Engineer: The target is an ABM domain-containing protein, with this sequence: MIHVIATIELHAGQRDAFLGEFRKIVAPVLAEPGCLEYGPTLDTVTDIGAQLPARADVVTIVEKWESVEHLKQHLVAPHMEAYRPKVKDMVVKTTLVILDPA

The starting binder is: GELEELARELRELFRELLAAYRRDPSEENFKRVGRAVYYYYMRYGKKNEEIKEITFSALDELLRIAKEAGNNDFIV

Predicted complex (target, then binder):
């Protein structure tokens, strides 16, 4: 089992449109072999002093997969291929962190 | 048997598709490999470990070539 944190930086004003498109793939991705968790998150504002300032133009995708191999198959799934051109002009940058439990 | 012959045919198919992508790492050639990988993985890979391994190996090579070509724009 692996954790995946995808940080998606969006052009100003594009976050709601991005979430609209992203929500369409959540159910198909959760149905993929080896997908354990998959969903978009937004920074939340708290009074916890260690928290960094909330980022208005960022969506963080929080995922769990059975293996790196299952994650790789996800990258070439037909719903991902269809989805990427719909959002590519909304996205400034994507960073990906792939983690083992410790 | 039929699955052993299919496995041999798939190794040849992916060798050809990956060679084409290596020569021309276009989005179109990436998609040709990716679609074949996903199709045979979903149709046979759960039932047959050799075919599953063939599709995983082809996918590993696809992503390695893409990284070398600077094509790393994946939204996960």
């Amino acid at each position: 089992m692996i954790h995946v944190i995808a940080t998606i930086e969006l052009h100003a004003g594009q976050r709601d449109a991005f979430l609209g498109e992203f929500r369409k793939i959540v159910a198909p991705v959760l149905a993929e072999p080896g997908c354990l968790e998959y969903g978009p998150t937004l920074d939340t504002v708290t009074d916890i002093g260690a928290q960094l300032p909330a980022r208005a133009d960022v969506v963080t995708i929080v995922e769990k997969w059975e293996s790196v191999e299952h994650l790789k198959q996800h990258l070439v799934a037909p719903h991902m291929e269809a989805y990427r051109p719909k959002v590519k002009d909304m996205v400034v940058k994507t960073t990906l962190v792939i983690l083992d439990p410790a | 048997g039929e699955l052993e012959e299919l496995a041999r045919e798939l190794r040849e198919l992916f060798r050809e598709l990956l060679a084409a992508y290596r020569r021309d790492p276009s989005e179109e050639n990436f998609k040709r490999v990716g679609r074949a990988v996903y199709y045979y993985y979903m149709r046979y890979g759960k039932k047959n470990e050799e075919i599953k391994e063939i599709t995983f190996s082809a996918l590993d090579e696809l992503l390695r070539i893409a990284k070398e070509a600077g094509n790393n724009d994946f939204i996960v």

Analyst: Every structure and outcome here reflects a computational prediction, not a lab measurement.

Engineer: What is your verdict on the binder swap F56Q: a help, a hindrance, or neither?

Analyst: A predicted help, so this variant becomes the baseline. On binder helix 3, F56 lies against target E69 and Q73. Glutamine keeps only E69, and binder Y41 loses target P33, so the contacts don't explain the gain.

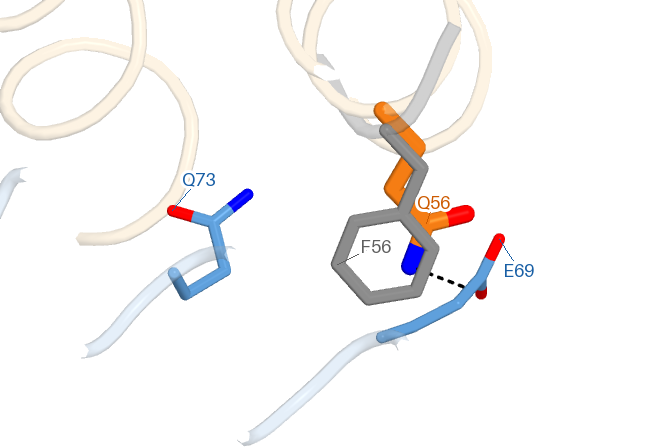
F56Q is shown with the old side chain gray, the new one orange, and target E69 and Q73 blue. Dashes in these pictures mark polar contacts in a single prediction; only those that persist from model to model count as bonds in the text.

Engineer: If the binder carried L63Q, would binding get stronger?

Analyst: No, it is predicted to weaken greatly. L63, on helix 3, rests against target K72 and L75, and with glutamine no reliable bound arrangement emerges. A polar amide probably suits that leucine and the lysine's hydrocarbon stem poorly.

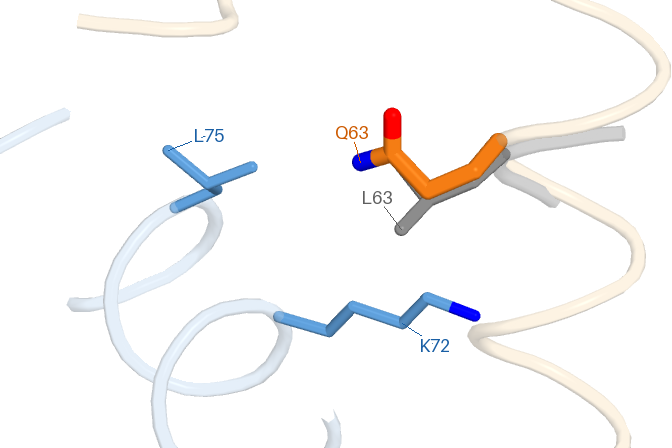
L63Q is shown beside target K72 and L75.

Engineer: Would you expect G34Y to destabilise the complex?

Analyst: Yes, severe destabilisation is expected. G34, on helix 2, just grazes target V76, and the tyrosine variant cannot be placed with confidence. Having no side chain, glycine may let the helix approach closely where a ring cannot fit.

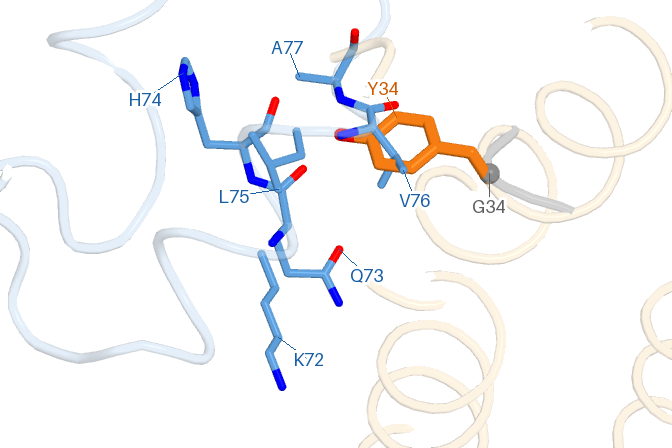
The G34Y variant is laid onto the earlier design's pose, beside target K72 through A77.

Engineer: Is Y41F+Q56F+I75P tolerated without loss of affinity?

Analyst: No, predicted affinity drops sharply. On helix 2, F41 keeps target Q73 and adds P33, while F56 regains target Q73. In the binder's tail loop, I75 only brushes target R84 and T94; proline sits against R84 and makes a backbone hydrogen bond to it, while binder F74 loses its own. Proline may constrain the tail unfavorably, but no swap is isolated.

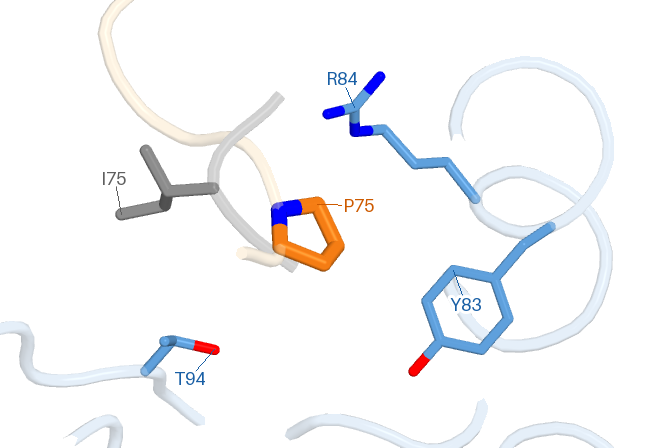
I75P is shown with target Y83, R84 and T94.

Engineer: How's binding affected by G34S+Y41F+Q56F?

Analyst: Very negatively, in the prediction. S34 presses on target V76, which glycine only grazes, F41 keeps target Q73, and F56 regains it. Binder F30 loses target V76, and binder L63 and F74 lose target L75, though the tail gains other contacts. Serine may nudge the helices out of place, but the blame could be shared.

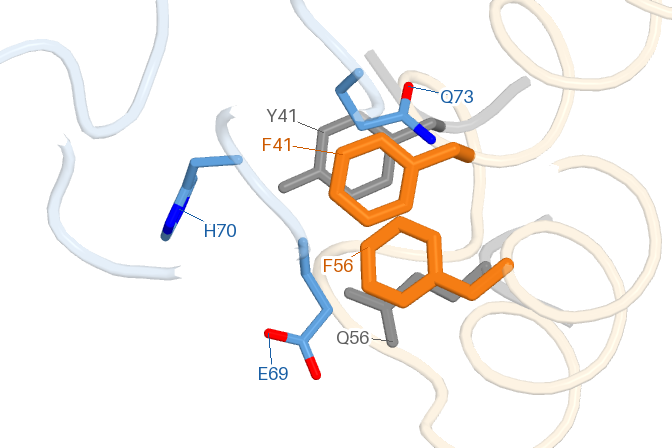
Q56F and Y41F are shown with target E69, H70 and Q73.

Engineer: Will L63E let the binder engage the target more strongly?

Analyst: No, far less strongly, as modelled. Leucine's packing against target K72 and L75 gives way to an uncertain pose. Glutamate could in principle pair with the lysine, but nonpolar contact seems to matter more here, as L63Q also suggests.

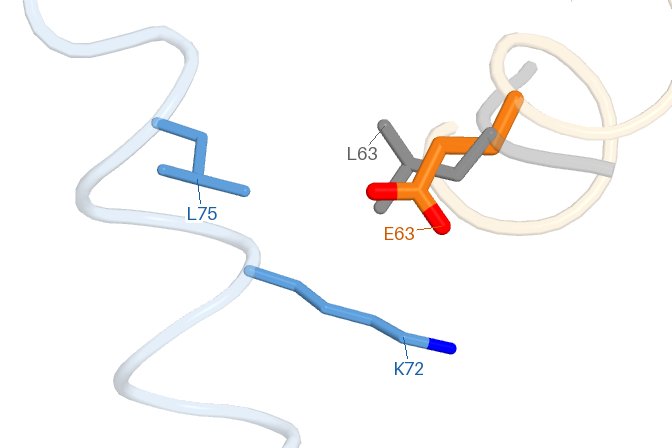
L63E is shown beside target K72 and L75.

Engineer: Is M42A+K46R+D60S a help, a hindrance, or neither?

Analyst: A predicted hindrance. On helix 2, alanine gives up M42's contact with target P33, which R46 only skims; K46 has no steady partner in the baseline. On helix 3, D60's salt bridge to target K72 becomes a hydrogen bond from serine. Lost packing, lost charge pairing, or both could be responsible.

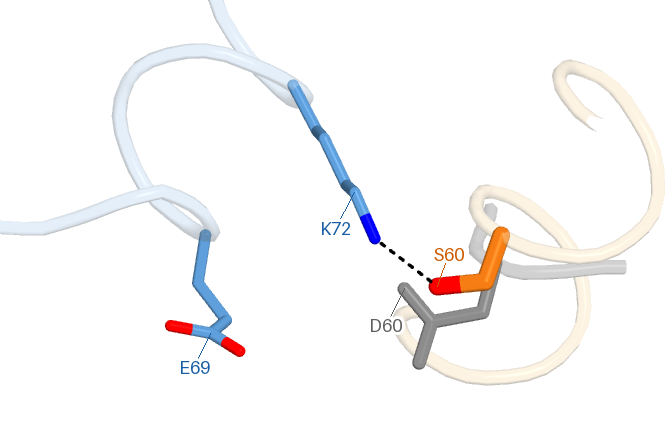
D60S is shown with target E69 and K72.

Engineer: If the binder carried L59R, would it bind more tightly?

Analyst: No, computed binding is much weaker. L59, on helix 3, nestles among target K72, Q73 and V76, and arginine leaves no dependable pose. It probably crowds this spot while bringing a positive charge near the lysine.

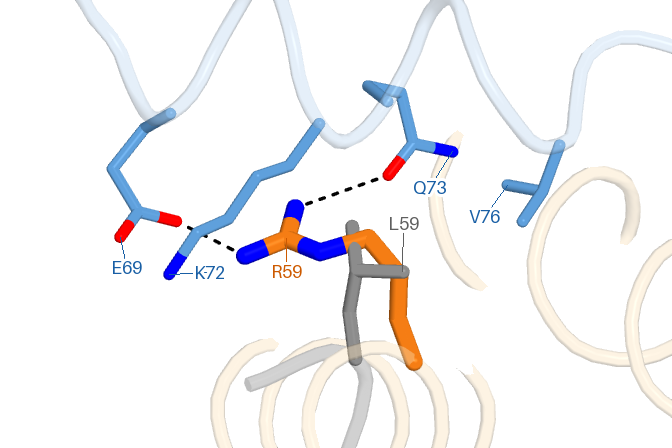
L59R is shown with target E69, K72, Q73 and V76.

Engineer: Would you expect Y38T to destabilise the complex?

Analyst: Yes, the predicted loss is large. Y38, on helix 2, spreads across target V76, A77 and P78. Threonine hydrogen-bonds to the backbone of target V76 but packs only against P78. That bond apparently cannot replace the ring's broad coverage.

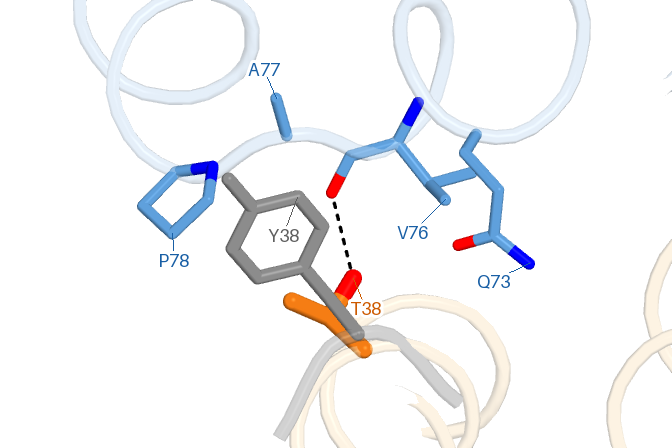
Y38T is shown with target Q73, V76, A77 and P78.

Engineer: Is R35Y tolerated without loss of affinity?

Analyst: No, much of the predicted affinity is lost. R35, on helix 2, forms a salt bridge with target E81. Tyrosine still touches E81 and reaches target P78, but it is uncharged, which suggests the charge pair is worth more than added packing.

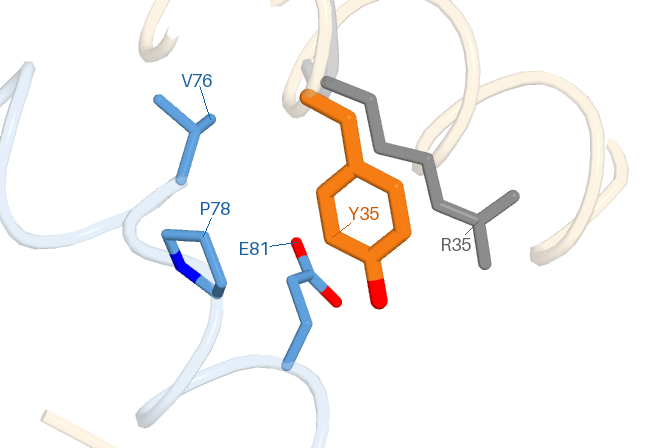
R35Y is shown with target V76, P78 and E81.

Engineer: How's binding affected by L63F?

Analyst: It isn't, really, in the prediction, so the baseline still carries only F56Q. Phenylalanine keeps target K72 and L75 and adds V76. The tail shifts too, with binder I75 replacing F74 against target L75. Position 63 seems to accept a larger nonpolar group without benefiting.

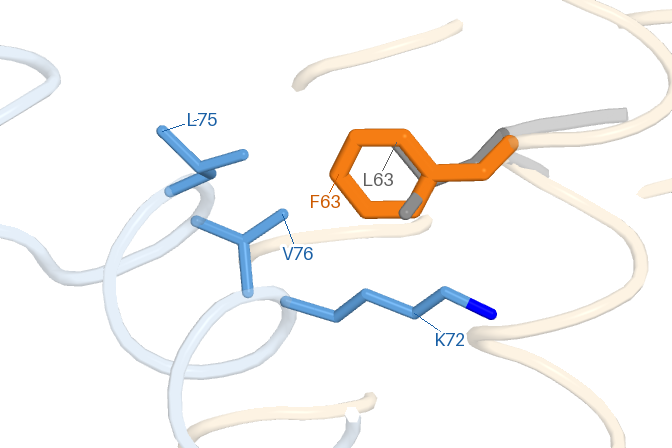
L63F is shown with target K72, L75 and V76.

Engineer: Will L59Y+F74E+I75T let the binder engage more strongly?

Analyst: No, modelled engagement is far weaker. In the baseline, L59 meets target K72, Q73 and V76, F74 touches target L75 and hydrogen-bonds to R84, and I75 skims target R84 and T94. The variant has no trustworthy pose. Bulk at 59 or a more polar tail could each contribute.

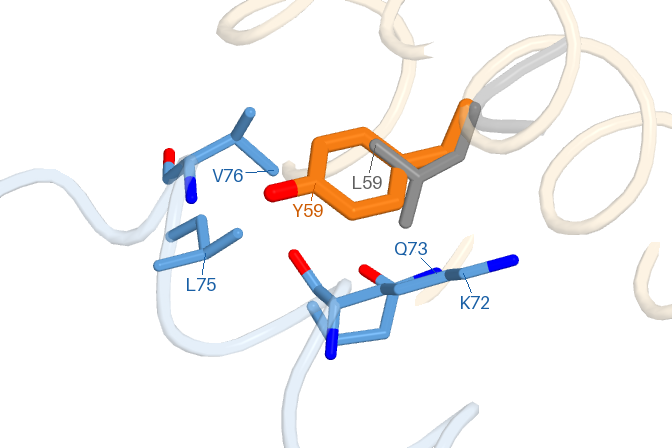
L59Y is shown with the variant laid onto the earlier design's pose, beside target K72, Q73, L75 and V76.

Engineer: What is your verdict on K46R+Q56F+L59V?

Analyst: A predicted help, and this variant becomes the baseline. R46 rests on target P33, where lysine has no steady contact. F56 extends from target E69 to H70 and Q73, and V59 keeps leucine's partners. Binder T55 gains hydrogen bonding to target Q73 and binder Y41 regains target P33, although binder F74 loses target L75 and its bond to R84. The smaller valine may let helix 3 settle closer, but the credit belongs to the combination.

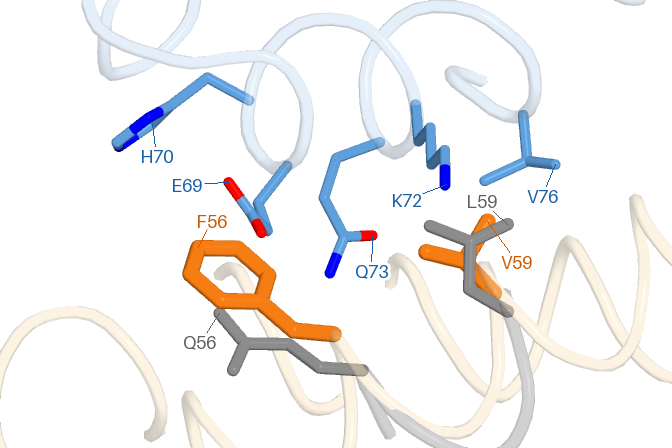
L59V and Q56F are shown with target E69, H70, K72, Q73 and V76.

Engineer: If the binder carried G34W+R35S+V76Y, would binding get stronger?

Analyst: No, it is predicted to weaken drastically, with no convincing pose. Tryptophan puts bulk where G34 skims target V76, and serine removes the charge that pairs with target E81. The binder's own V76, at the tail's end, lies against target L75 and L96, where tyrosine may not fit. Any of these could hurt.

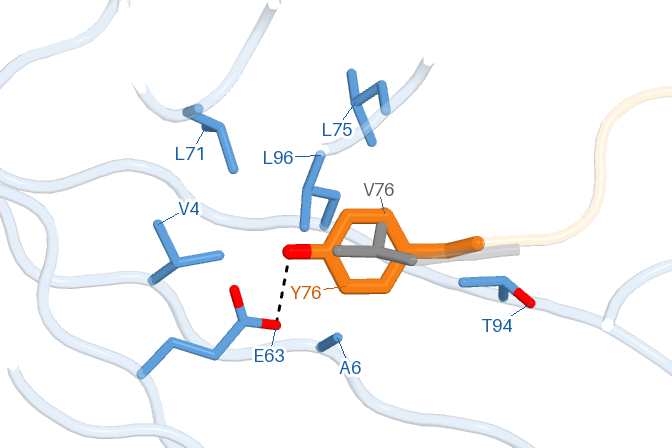
The binder swap V76Y is shown among target residues including L71, L75, T94 and L96.

Engineer: Would you expect G34S alone to destabilise the complex?

Analyst: Yes, the complex is predicted to be less stable. Serine makes fuller contact with target V76 than glycine does, but binder Y38 loses that same residue, R46 loses target P33, and L63 loses target L75. Even a small side chain here seems to act as a wedge.

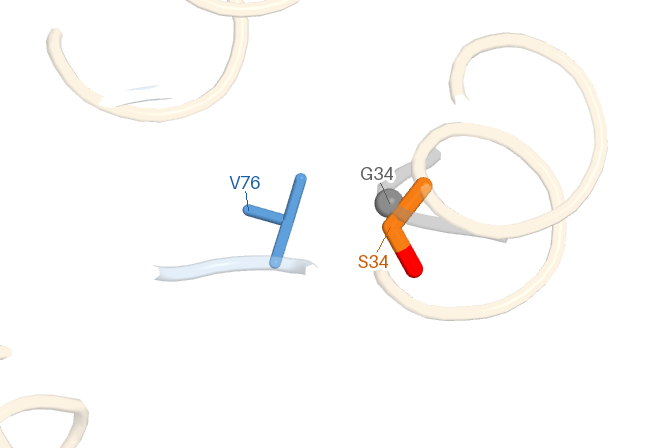
G34S is shown beside target V76.

Engineer: Is K31H+R46K+V59A tolerated without loss of affinity?

Analyst: No, computed affinity falls. On helix 2, H31 touches target E81 as lysine does, while K46 lets go of target P33. A59 keeps target K72 but loses Q73 and V76. Binder L62 and L63 replace F30 and Y38 against target V76, and binder T55 loses some hydrogen bonding to target Q73. Alanine may be too small, though its effect isn't separated from the others.

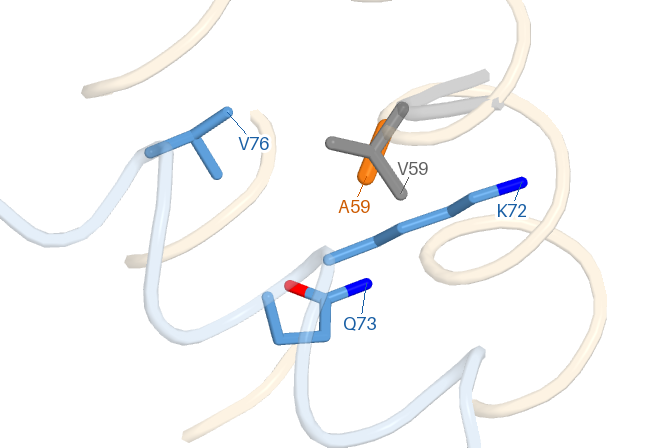
V59A is shown with target K72, Q73 and V76.

Engineer: How's binding affected by L62V?

Analyst: Negatively, as modelled. L62, on helix 3, lightly touches target V76, and valine has no stable contact. Binder V37 picks up target V76, but V59's packing and T55's backbone hydrogen bond with target Q73 disappear. Leucine may help position its neighbors.

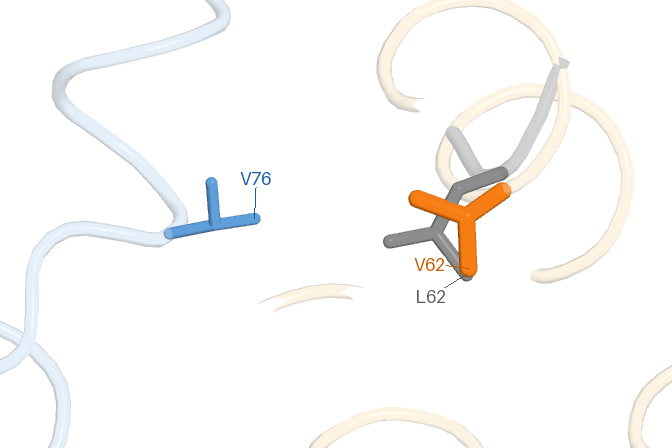
L62V is shown near target V76.

Engineer: Will R35H+L63Y+I75E let the binder engage more strongly?

Analyst: No, far less strongly, by prediction. H35 replaces the salt bridge to target E81 with a hydrogen bond and packing, while Y63 keeps target K72 and L75. E75 loses I75's backbone hydrogen bond to target R84. Binder V76 also leaves target L96, and binder D60 comes near the like-charged target E69. Poorer charge pairing and a looser tail are plausible causes, but no single swap can be blamed.

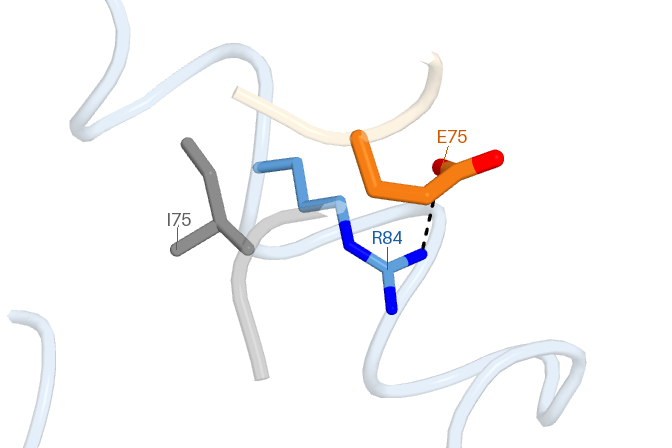
I75E is shown beside target R84, with the old binder laid onto the new pose.

Engineer: Which design is best overall?

Analyst: The baseline reached through F56Q and then K46R+Q56F+L59V. Position 56 reverts, so its net change is K46R+L59V, and it is predicted to bind far better than the start, with a confidently modelled interface. Its sequence is: GELEELARELRELFRELLAAYRRDPSEENFKRVGRAVYYYYMRYGRKNEEIKEITFSAVDELLRIAKEAGNNDFIV

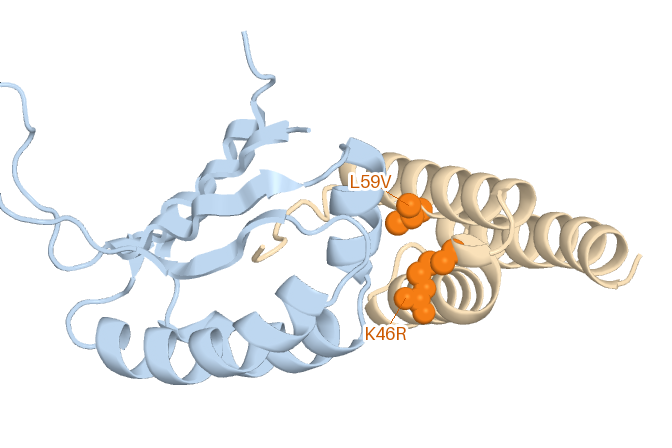
The whole final complex is shown with the target pale blue, the binder pale orange, and the K46R and L59V side chains as orange spheres.

Engineer: What does this target want from a binder?

Analyst: The predictions favor close, largely nonpolar packing around target K72, Q73, L75 and V76. On binder helix 2, that means glycine at 34, flanked by the rings of F30 and Y38. On helix 3, it means a medium-sized aliphatic residue at 59, a supporting leucine at 62, and leucine or phenylalanine at 63. Position 56 seems to depend on context: glutamine does better in the starting design, yet phenylalanine accompanies R46 and V59 in the best.

Around that center, the favored design pairs binder R35 with target E81, D60 with target K72, and T55 with target Q73, though only R35 is changed in isolation. Binder Y41, M42 and R46 cover target P33, and the nonpolar tail meets target L75, R84 and L96.

The predictions argue against adding a side chain at binder position 34, losing the charge at 35, shrinking 38 or 62, putting arginine at 59, or putting glutamine or glutamate at 63. Tail swaps also fare poorly, but they always come with other swaps, so that warning is less certain.